A nanobody against a helix-turn-helix protein from Exiguobacterium

An arginine stands on one helix of this site, its long, positively charged side chain neighbouring a mix of hydrophobic and polar residues. It belongs to our target, a sigma factor-like helix-turn-helix DNA-binding protein from an unclassified Exiguobacterium, and the binder is a nanobody. Every structure here is computed, and each change in binding is a model's estimate of the interface rather than a measurement.

Target sequence: MSRLSTLITLDTQKAVKRLLNEIPKLRQMAGDGDIDATTLMLDINRVLVNAKLTERQRQVIDLRYVGGLTLADVGAALDVAPQVAHINEGRALNALVREFKRMTEDGDHSFVAHGKDVDA

Starting nanobody: QVQLVESGGGLVQAGGSLRLSCAASGRGFFIDATGWFRQAPGKEREIVGAISLNGRSTYYADSVRGRVTISRDYAQNTVYLQMNSLKPEDTAVYYCAASLRVEPLEELRPGDYDYWGQGTQVTVSS

Modelled complex:
């Protein structure tokens, strides 16, 4: 019974960013033995691998959401302008949205997409 | 899966300096910590130090504090261990390791690291 399993319609960059921002909390919960968090982290990892991100896109996502860096700091860390880091984040998020949509259509995930069945 | 490759080991005179490199490759996400460990003959593997992904947290074991620095080169996906004022007691095989855990760096034990390199020999002569 996870808050994330009841909240997620992962069809926009904004929704995916919200999920990615929860990764540190989910990792802590999984480390504490929460089975739902463990299952969700496995699904997130599968999406990240399957989205076929470029190395630069992968670096941006990792530093941004695991490392907790701002995009400016990501740019500095990768020796690129912040605008380049922003572009790569956007491209990575688009790839992730596409993969989450595929998983939802195939029923290949541990979380429930609720946006179409509930008031919204 | 992540692959870690150490380099930079070798023979050095006491009082000298050496920089070890740990290059990471592969398709791993959620790596938060990179640590350096060493193992001398007949002894247990011990932590030398660790650094967080964002570089804002570091940890150094008391036995090396003040003599080593860990840093990252994000563009090269490499972590460095700079060792100065080397002593014969620093002779060991040095390993880098990466952890998926989010715990404070000083609380991570060897069993908490998920990926390991093959090690590089450092020998400090008198």
């Amino acid at each position: 019974m996870s808050r994330l399993s009841t909240l997620i319609t992962l069809d926009t960059q904004k929704a995916v960013k919200r999920l990615l921002n929860e990764i540190p909390k989910l990792r802590q919960m999984a480390g504490d033995g929460d089975i739902d968090a463990t299952t969700l982290m496995l699904d997130i990892n599968r999406v990240l691998v399957n989205a076929k991100l470029t190395e630069r896109q992968r670096q941006v996502i990792d530093l941004r959401y695991v490392g907790g860096l701002t995009l400016a700091d990501v740019g500095a860390a990768l020796d690129v302008a912040p605008q380049v880091a922003h572009i790569n984040e956007g491209r990575a998020l688009n790839a992730l949205v596409r993969e989450f949509k595929r998983m939802t259509e195939d029923g290949d995930h541990s979380f429930v997409a609720h946006g179409k069945d509930v008031d919204a | 899966q992540v692959q870690l490759v150490e380099s930079g080991g070798g023979l050095v005179q006491a009082g000298g300096s050496l920089r070890l490199s740990c290059a990471a490759s592969g398709r791993g996400f959620f790596i938060d910590a990179t640590g350096w460990f060493r193992q001398a003959p007949g002894k247990e593997r011990e932590i030398v130090g660790a650094i967080s992904l964002n570089g804002r947290s570091t940890y150094y074991a008391d036995s090396v504090r003040g003599r080593v620095t860990i840093s990252r080169d994000y563009a090269q996906n490499t972590v460095y261990l700079q060792m100065n004022s080397l002593k014969p007691e620093d002779t060991a095989v040095y390993y880098c390791a990466a952890s998926l855990r989010v715990e404070p760096l000083e609380e991570l034990r060897p069993g908490d690291y998920d990926y390991w390199g093959q090690g590089t020999q450092v020998t400090v002569s008198s």

Numbering runs sequentially along each chain and follows no antibody scheme. Mutations are always in the binder, and each design is compared with its parent, the best design so far. The starting nanobody is the first parent, and it cannot be placed on the target with confidence.

Design 1. Under G26D, F29E and I31N, all in CDR1, predicted affinity for the target goes down. The loop trades a flexible glycine and two hydrophobic side chains for two acids and an amide. Neither design has a reliable pose, so contacts cannot explain the loss, and no single mutation can be blamed.

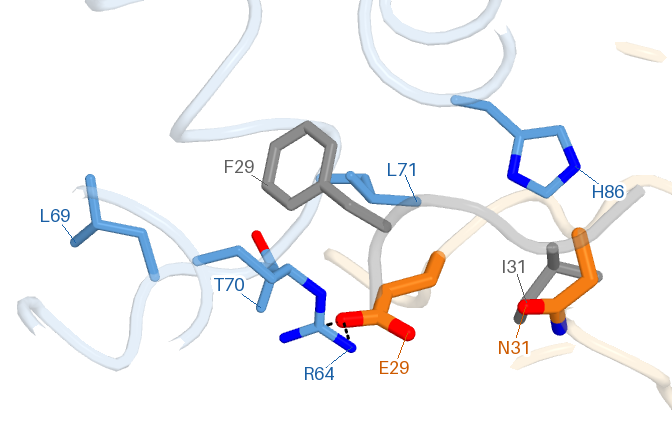
F29E and I31N near target Arg64, Leu69, Thr70, Leu71 and His86, with the old binder laid onto the new pose, old side chains gray, new ones orange and target residues blue. Throughout, dashed lines are the polar contacts of just the one model drawn; the text follows the consensus of the predictions, so the two can differ.

Design 2. Introduced into CDR1, F30Q is a predicted setback for binding. The placement stays uncertain, but this time the mutation is alone, which suggests that an aromatic ring serves this position better than a polar amide.

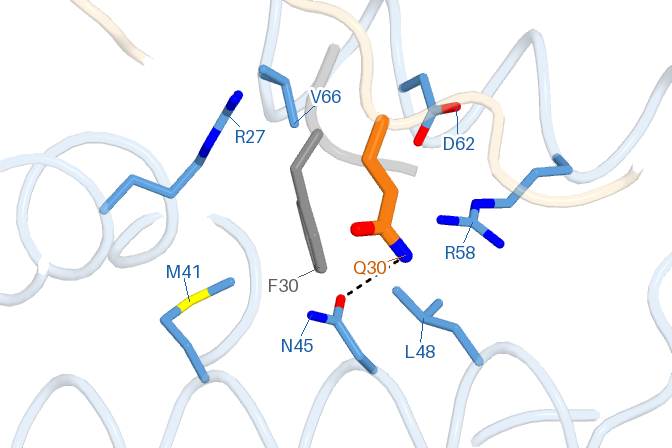
F30Q with target Arg27, Met41, Asn45, Leu48, Arg58, Asp62 and Val66.

Design 3. When G26I is introduced in CDR1, the modelled complex is tighter. A credible pose now appears, in which binder Ile26 just grazes target Arg58. So light a contact hardly accounts for the gain; perhaps replacing glycine with a β-branched residue restricts the loop to a useful shape. This design becomes the parent.

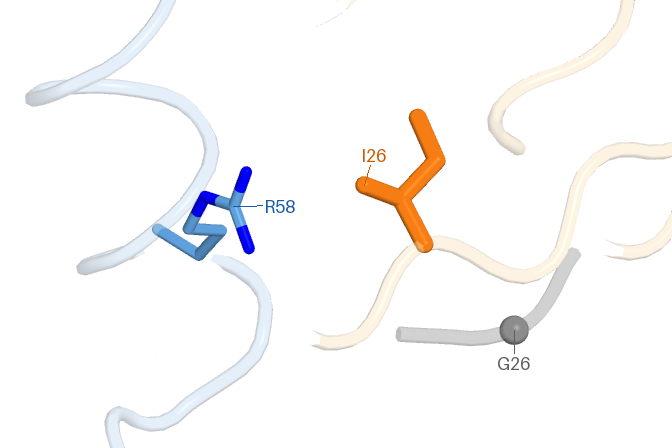
G26I beside target Arg58.

Design 4. F30W, in CDR1, is likely to be strongly detrimental to binding. In the parent, binder Phe30 nestles against target Ile23, Arg27, Leu48, Asp62 and Val66, and its backbone hydrogen-bonds to Arg27. With tryptophan the pose becomes unreliable. I suspect this largely hydrophobic niche has little tolerance for extra bulk or polarity, and the indole brings both.

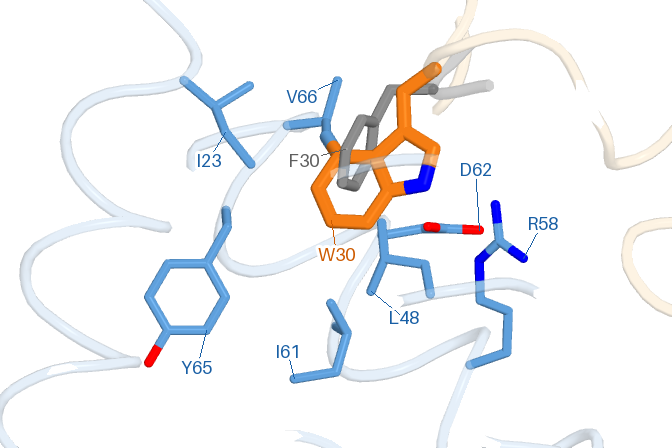
F30W among target Ile23, Leu48, Arg58, Ile61, Asp62, Tyr65 and Val66.

Design 5. The expected effect of the CDR1 mutation T34M on affinity is essentially nil. Neither threonine nor methionine makes a lasting contact with the target, which fits the indifference. We keep the parent.

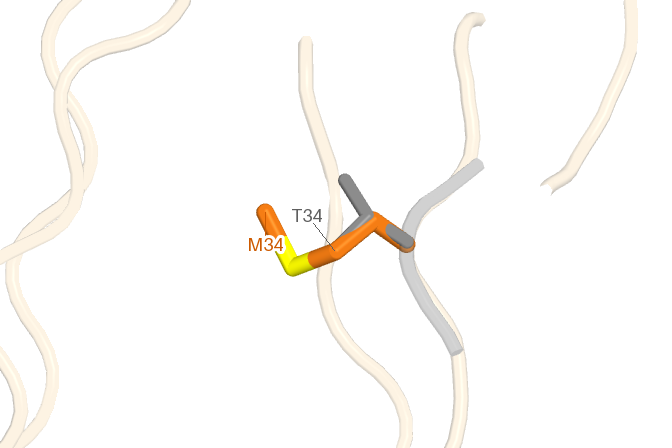
T34M, with no target residue close enough to draw.

Design 6. Under G28M and F30Y in CDR1, with R56N in CDR2, computed affinity falls sharply. In the parent, the backbone of binder Gly28 hydrogen-bonds to target Arg58, Phe30 fills its niche, and binder Arg56 forms a salt bridge with target Asp73. The variant has no dependable pose. Asparagine cannot supply the charge for that bridge, but any of the three mutations could be responsible.

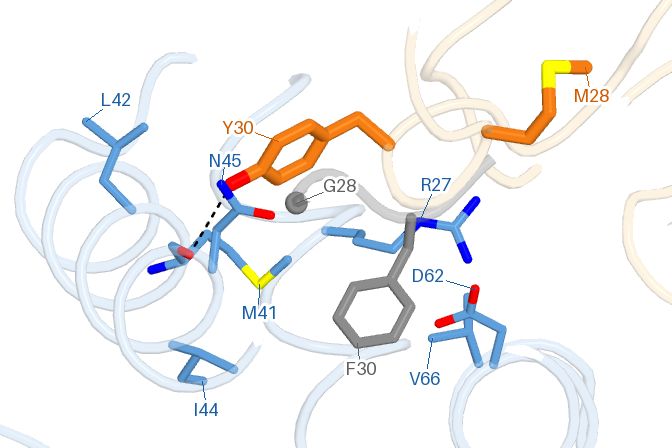
F30Y and G28M with target Arg27, Met41, Leu42, Ile44, Asn45, Asp62 and Val66.

Design 7. Introduced by itself, F30Y is a major setback for predicted binding. One added hydroxyl is enough to unsettle the pose, so this mutation could account for the previous result, although that does not clear its companions. Glutamine, tryptophan and tyrosine all carry polar groups and all fare worse here, suggesting that the surface around target Ile23, Leu48 and Val66 prefers a plain hydrocarbon ring.

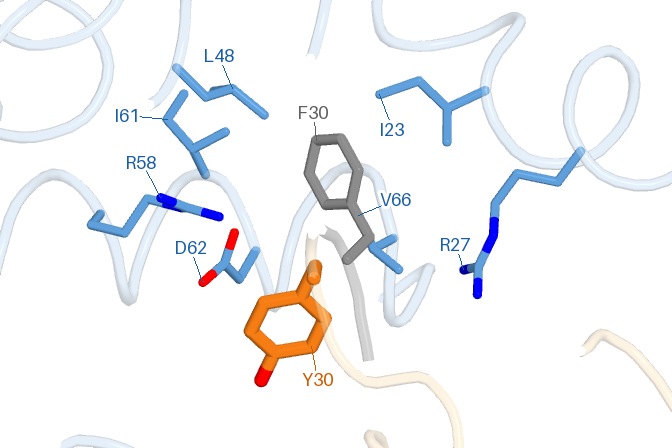
F30Y among target Ile23, Arg27, Leu48, Arg58, Ile61, Asp62 and Val66.

Design 8. When I26Y, R56Y and R101Y are introduced, one in each CDR, the modelled complex is much weaker. In the parent, binder Ile26 and Arg101 only brush target Arg58 and Arg27, respectively, while Arg56 pairs with target Asp73. No trustworthy pose survives. Losing the salt bridge is a plausible cause, but these mutations cannot be separated.

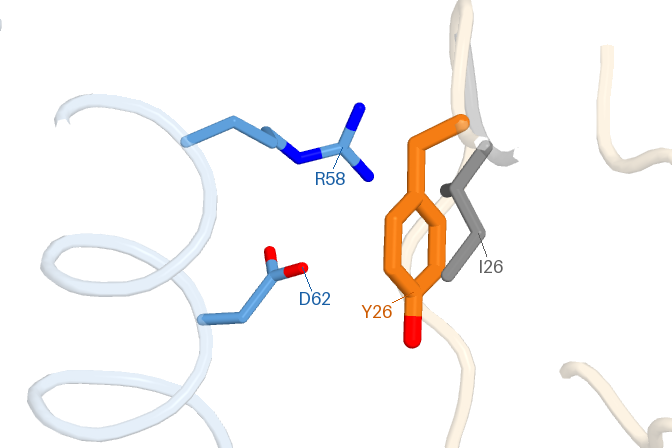
I26Y near target Arg58 and Asp62.

Design 9. N54L, in CDR2, is likely to harm binding severely. Binder Asn54 lies against target Gly67 and Leu69 and hydrogen-bonds to the Gly67 backbone. Leucine is similar in size but has no polar group to offer, and the pose becomes uncertain. The amide probably matters more here than added hydrophobic surface.

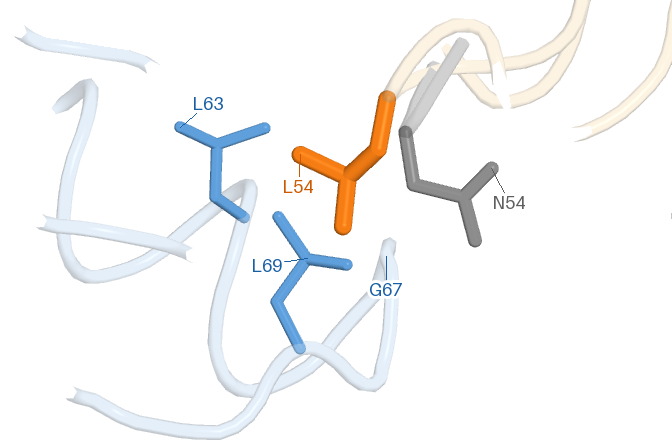
N54L near target Leu63, Gly67 and Leu69, with the variant laid onto the parent's pose.

Design 10. The predicted effect of L100S, in CDR3, is beneficial. Leucine and serine both hydrogen-bond to target Arg27 through their backbone. The differences appear in CDR1, where binder Phe30 gains packing against target Ile44 and binder Phe29 loses a backbone hydrogen bond to target Asn45. A smaller side chain may let the loops settle more comfortably. This is the new parent, carrying G26I and L100S.

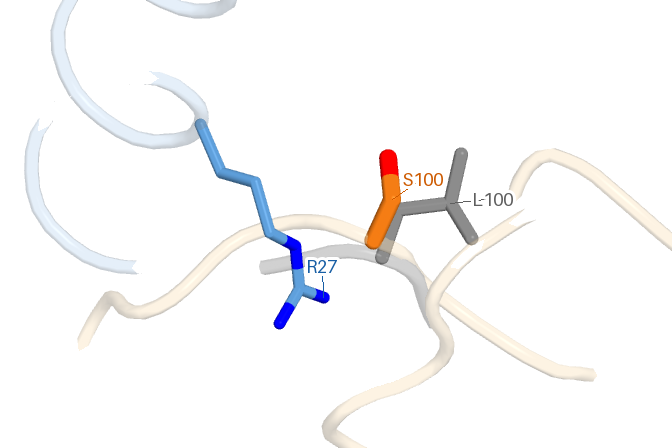
L100S beside target Arg27.

Design 11. Under G28R and I31T in CDR1, with S99Y in CDR3, predicted affinity drops steeply. The original residues touch the target only lightly: Gly28 near target Asn45, Leu48, Val49 and Arg58, Ile31 near Arg27 and Val66, and Ser99 near Arg27. Yet the variant cannot be placed reliably, and these faint contacts do not tell us which mutation is at fault.

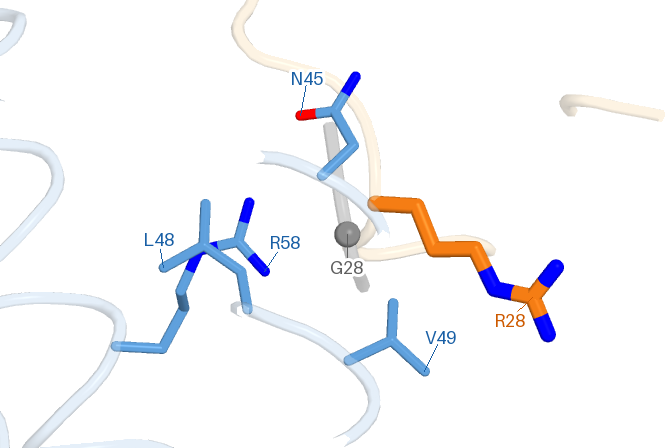
G28R with target Asn45, Leu48, Val49 and Arg58.

Design 12. Introduced into CDR1, D32K is a large setback for computed binding. Binder Asp32 only skims target Arg27 and Val66 in the parent, but with lysine the pose is no longer credible. Charge is the likely reason, since an acid complements the nearby arginine and a lysine would repel it.

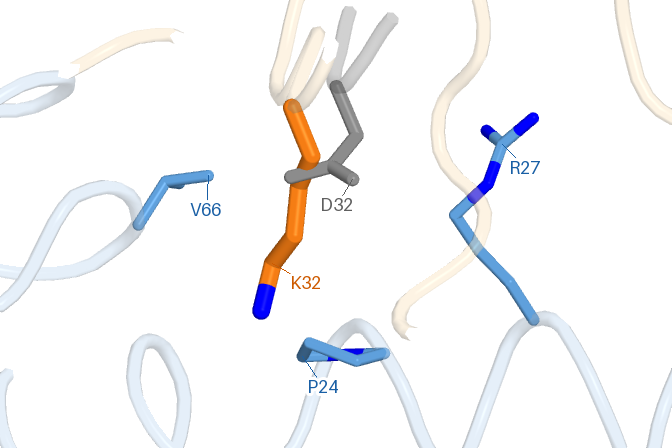
D32K near target Pro24, Arg27 and Val66.

Design 13. When I26L is introduced in CDR1, the modelled complex is weaker. Leucine still grazes target Arg58 and now brushes Asp62 too, so the contacts do not explain the loss. Isoleucine outperforms both glycine and its own isomer, consistent with branching next to the backbone helping to shape the loop.

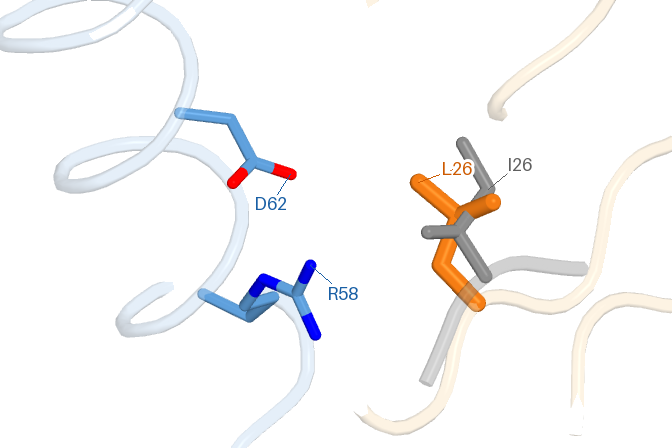
I26L near target Arg58 and Asp62.

Design 14. Together, G28R and T34M in CDR1 and Y113F in CDR3 are likely to benefit binding. Where glycine made only glancing contacts, binder Arg28 hydrogen-bonds through its backbone to target Arg58. Positions 34 and 113 have no persistent target contact before or after. Binder Ile26 gains a backbone hydrogen bond to Arg58, while Phe29 loses its own and packs against target Leu48 and Leu53; Phe30 gives up target Ile44. G28R is the tempting explanation, as T34M was neutral earlier, but it is never tested alone and also appeared in design 11. All three mutations pass into the new parent.

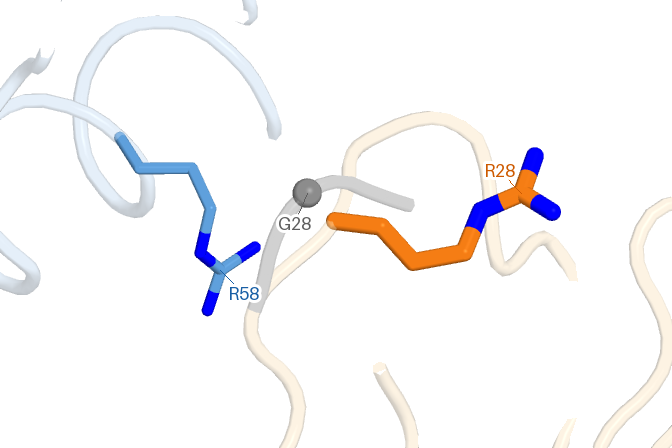
G28R beside target Arg58, with the old binder laid onto the new pose.

Design 15. The expected effect of S100Y, in CDR3, is strongly detrimental. The backbone hydrogen bond to target Arg27 remains. Binder Ile26 even gains packing on target Arg58, and Phe30 gains backbone hydrogen bonds to Arg27 and Asp62, while binder Leu53 loses its packing on Asp62. These contacts do not readily explain so large a drop. Still, serine beats both leucine and tyrosine, suggesting that bulk is unwelcome here.

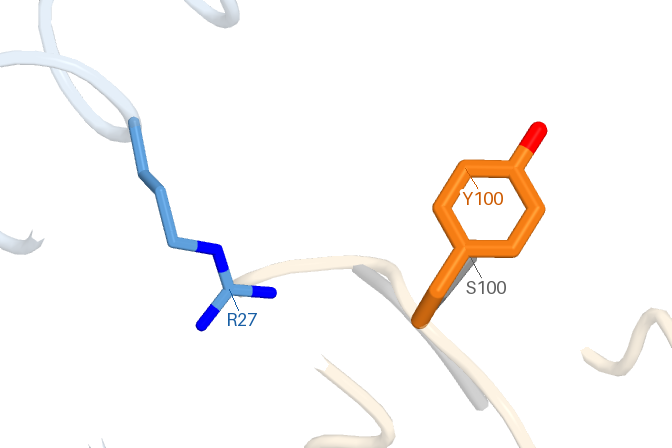
S100Y beside target Arg27.

The best overall is design 14, carrying G26I, G28R, T34M, L100S and Y113F. It is predicted to bind far better than the starting nanobody, though its modelled interface is only moderately confident.

Final sequence: QVQLVESGGGLVQAGGSLRLSCAASIRRFFIDAMGWFRQAPGKEREIVGAISLNGRSTYYADSVRGRVTISRDYAQNTVYLQMNSLKPEDTAVYYCAASSRVEPLEELRPGDFDYWGQGTQVTVSS

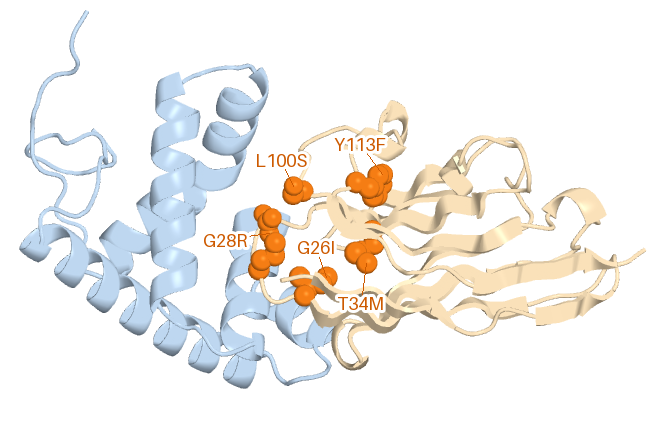
The whole final complex, with the target pale blue, the binder pale orange and side chains that differ from the start as orange spheres.

What the predictions favor for this target is a hydrophobic centre supplied by CDR1. Binder Phe30 packs against target Ile23, Arg27, Met41, Asn45, Leu48 and Val66, and glutamine, tryptophan and tyrosine are all poorer choices. Beside it, Phe29 covers target Leu48, Leu53, Arg58, Ile61 and Asp62.

Two target arginines flank this centre. Arg58 takes backbone hydrogen bonds from binder positions 26 and 28, with isoleucine preferred over glycine or leucine at 26. Arg27 forms a salt bridge with binder Asp32, hydrogen-bonds to the backbone of Ser100 and packs against Val102. The models favor an acid at 32 and a small residue at 100, and disfavor lysine at the first and bulk at the second.

In CDR2, binder Leu53 rests on target Asp62, Leu63, Val66 and Gly67, and position 54 favors an amide that can reach the Gly67 backbone over a leucine. Arg56 pairs with target Asp73 and seems worth keeping, although it is only ever changed in combination. The framework completes the predicted interface, untested by mutation, with Tyr74 against target Leu63 and Ala77, and Asn77 hydrogen-bonded to target Glu55 and Gln59.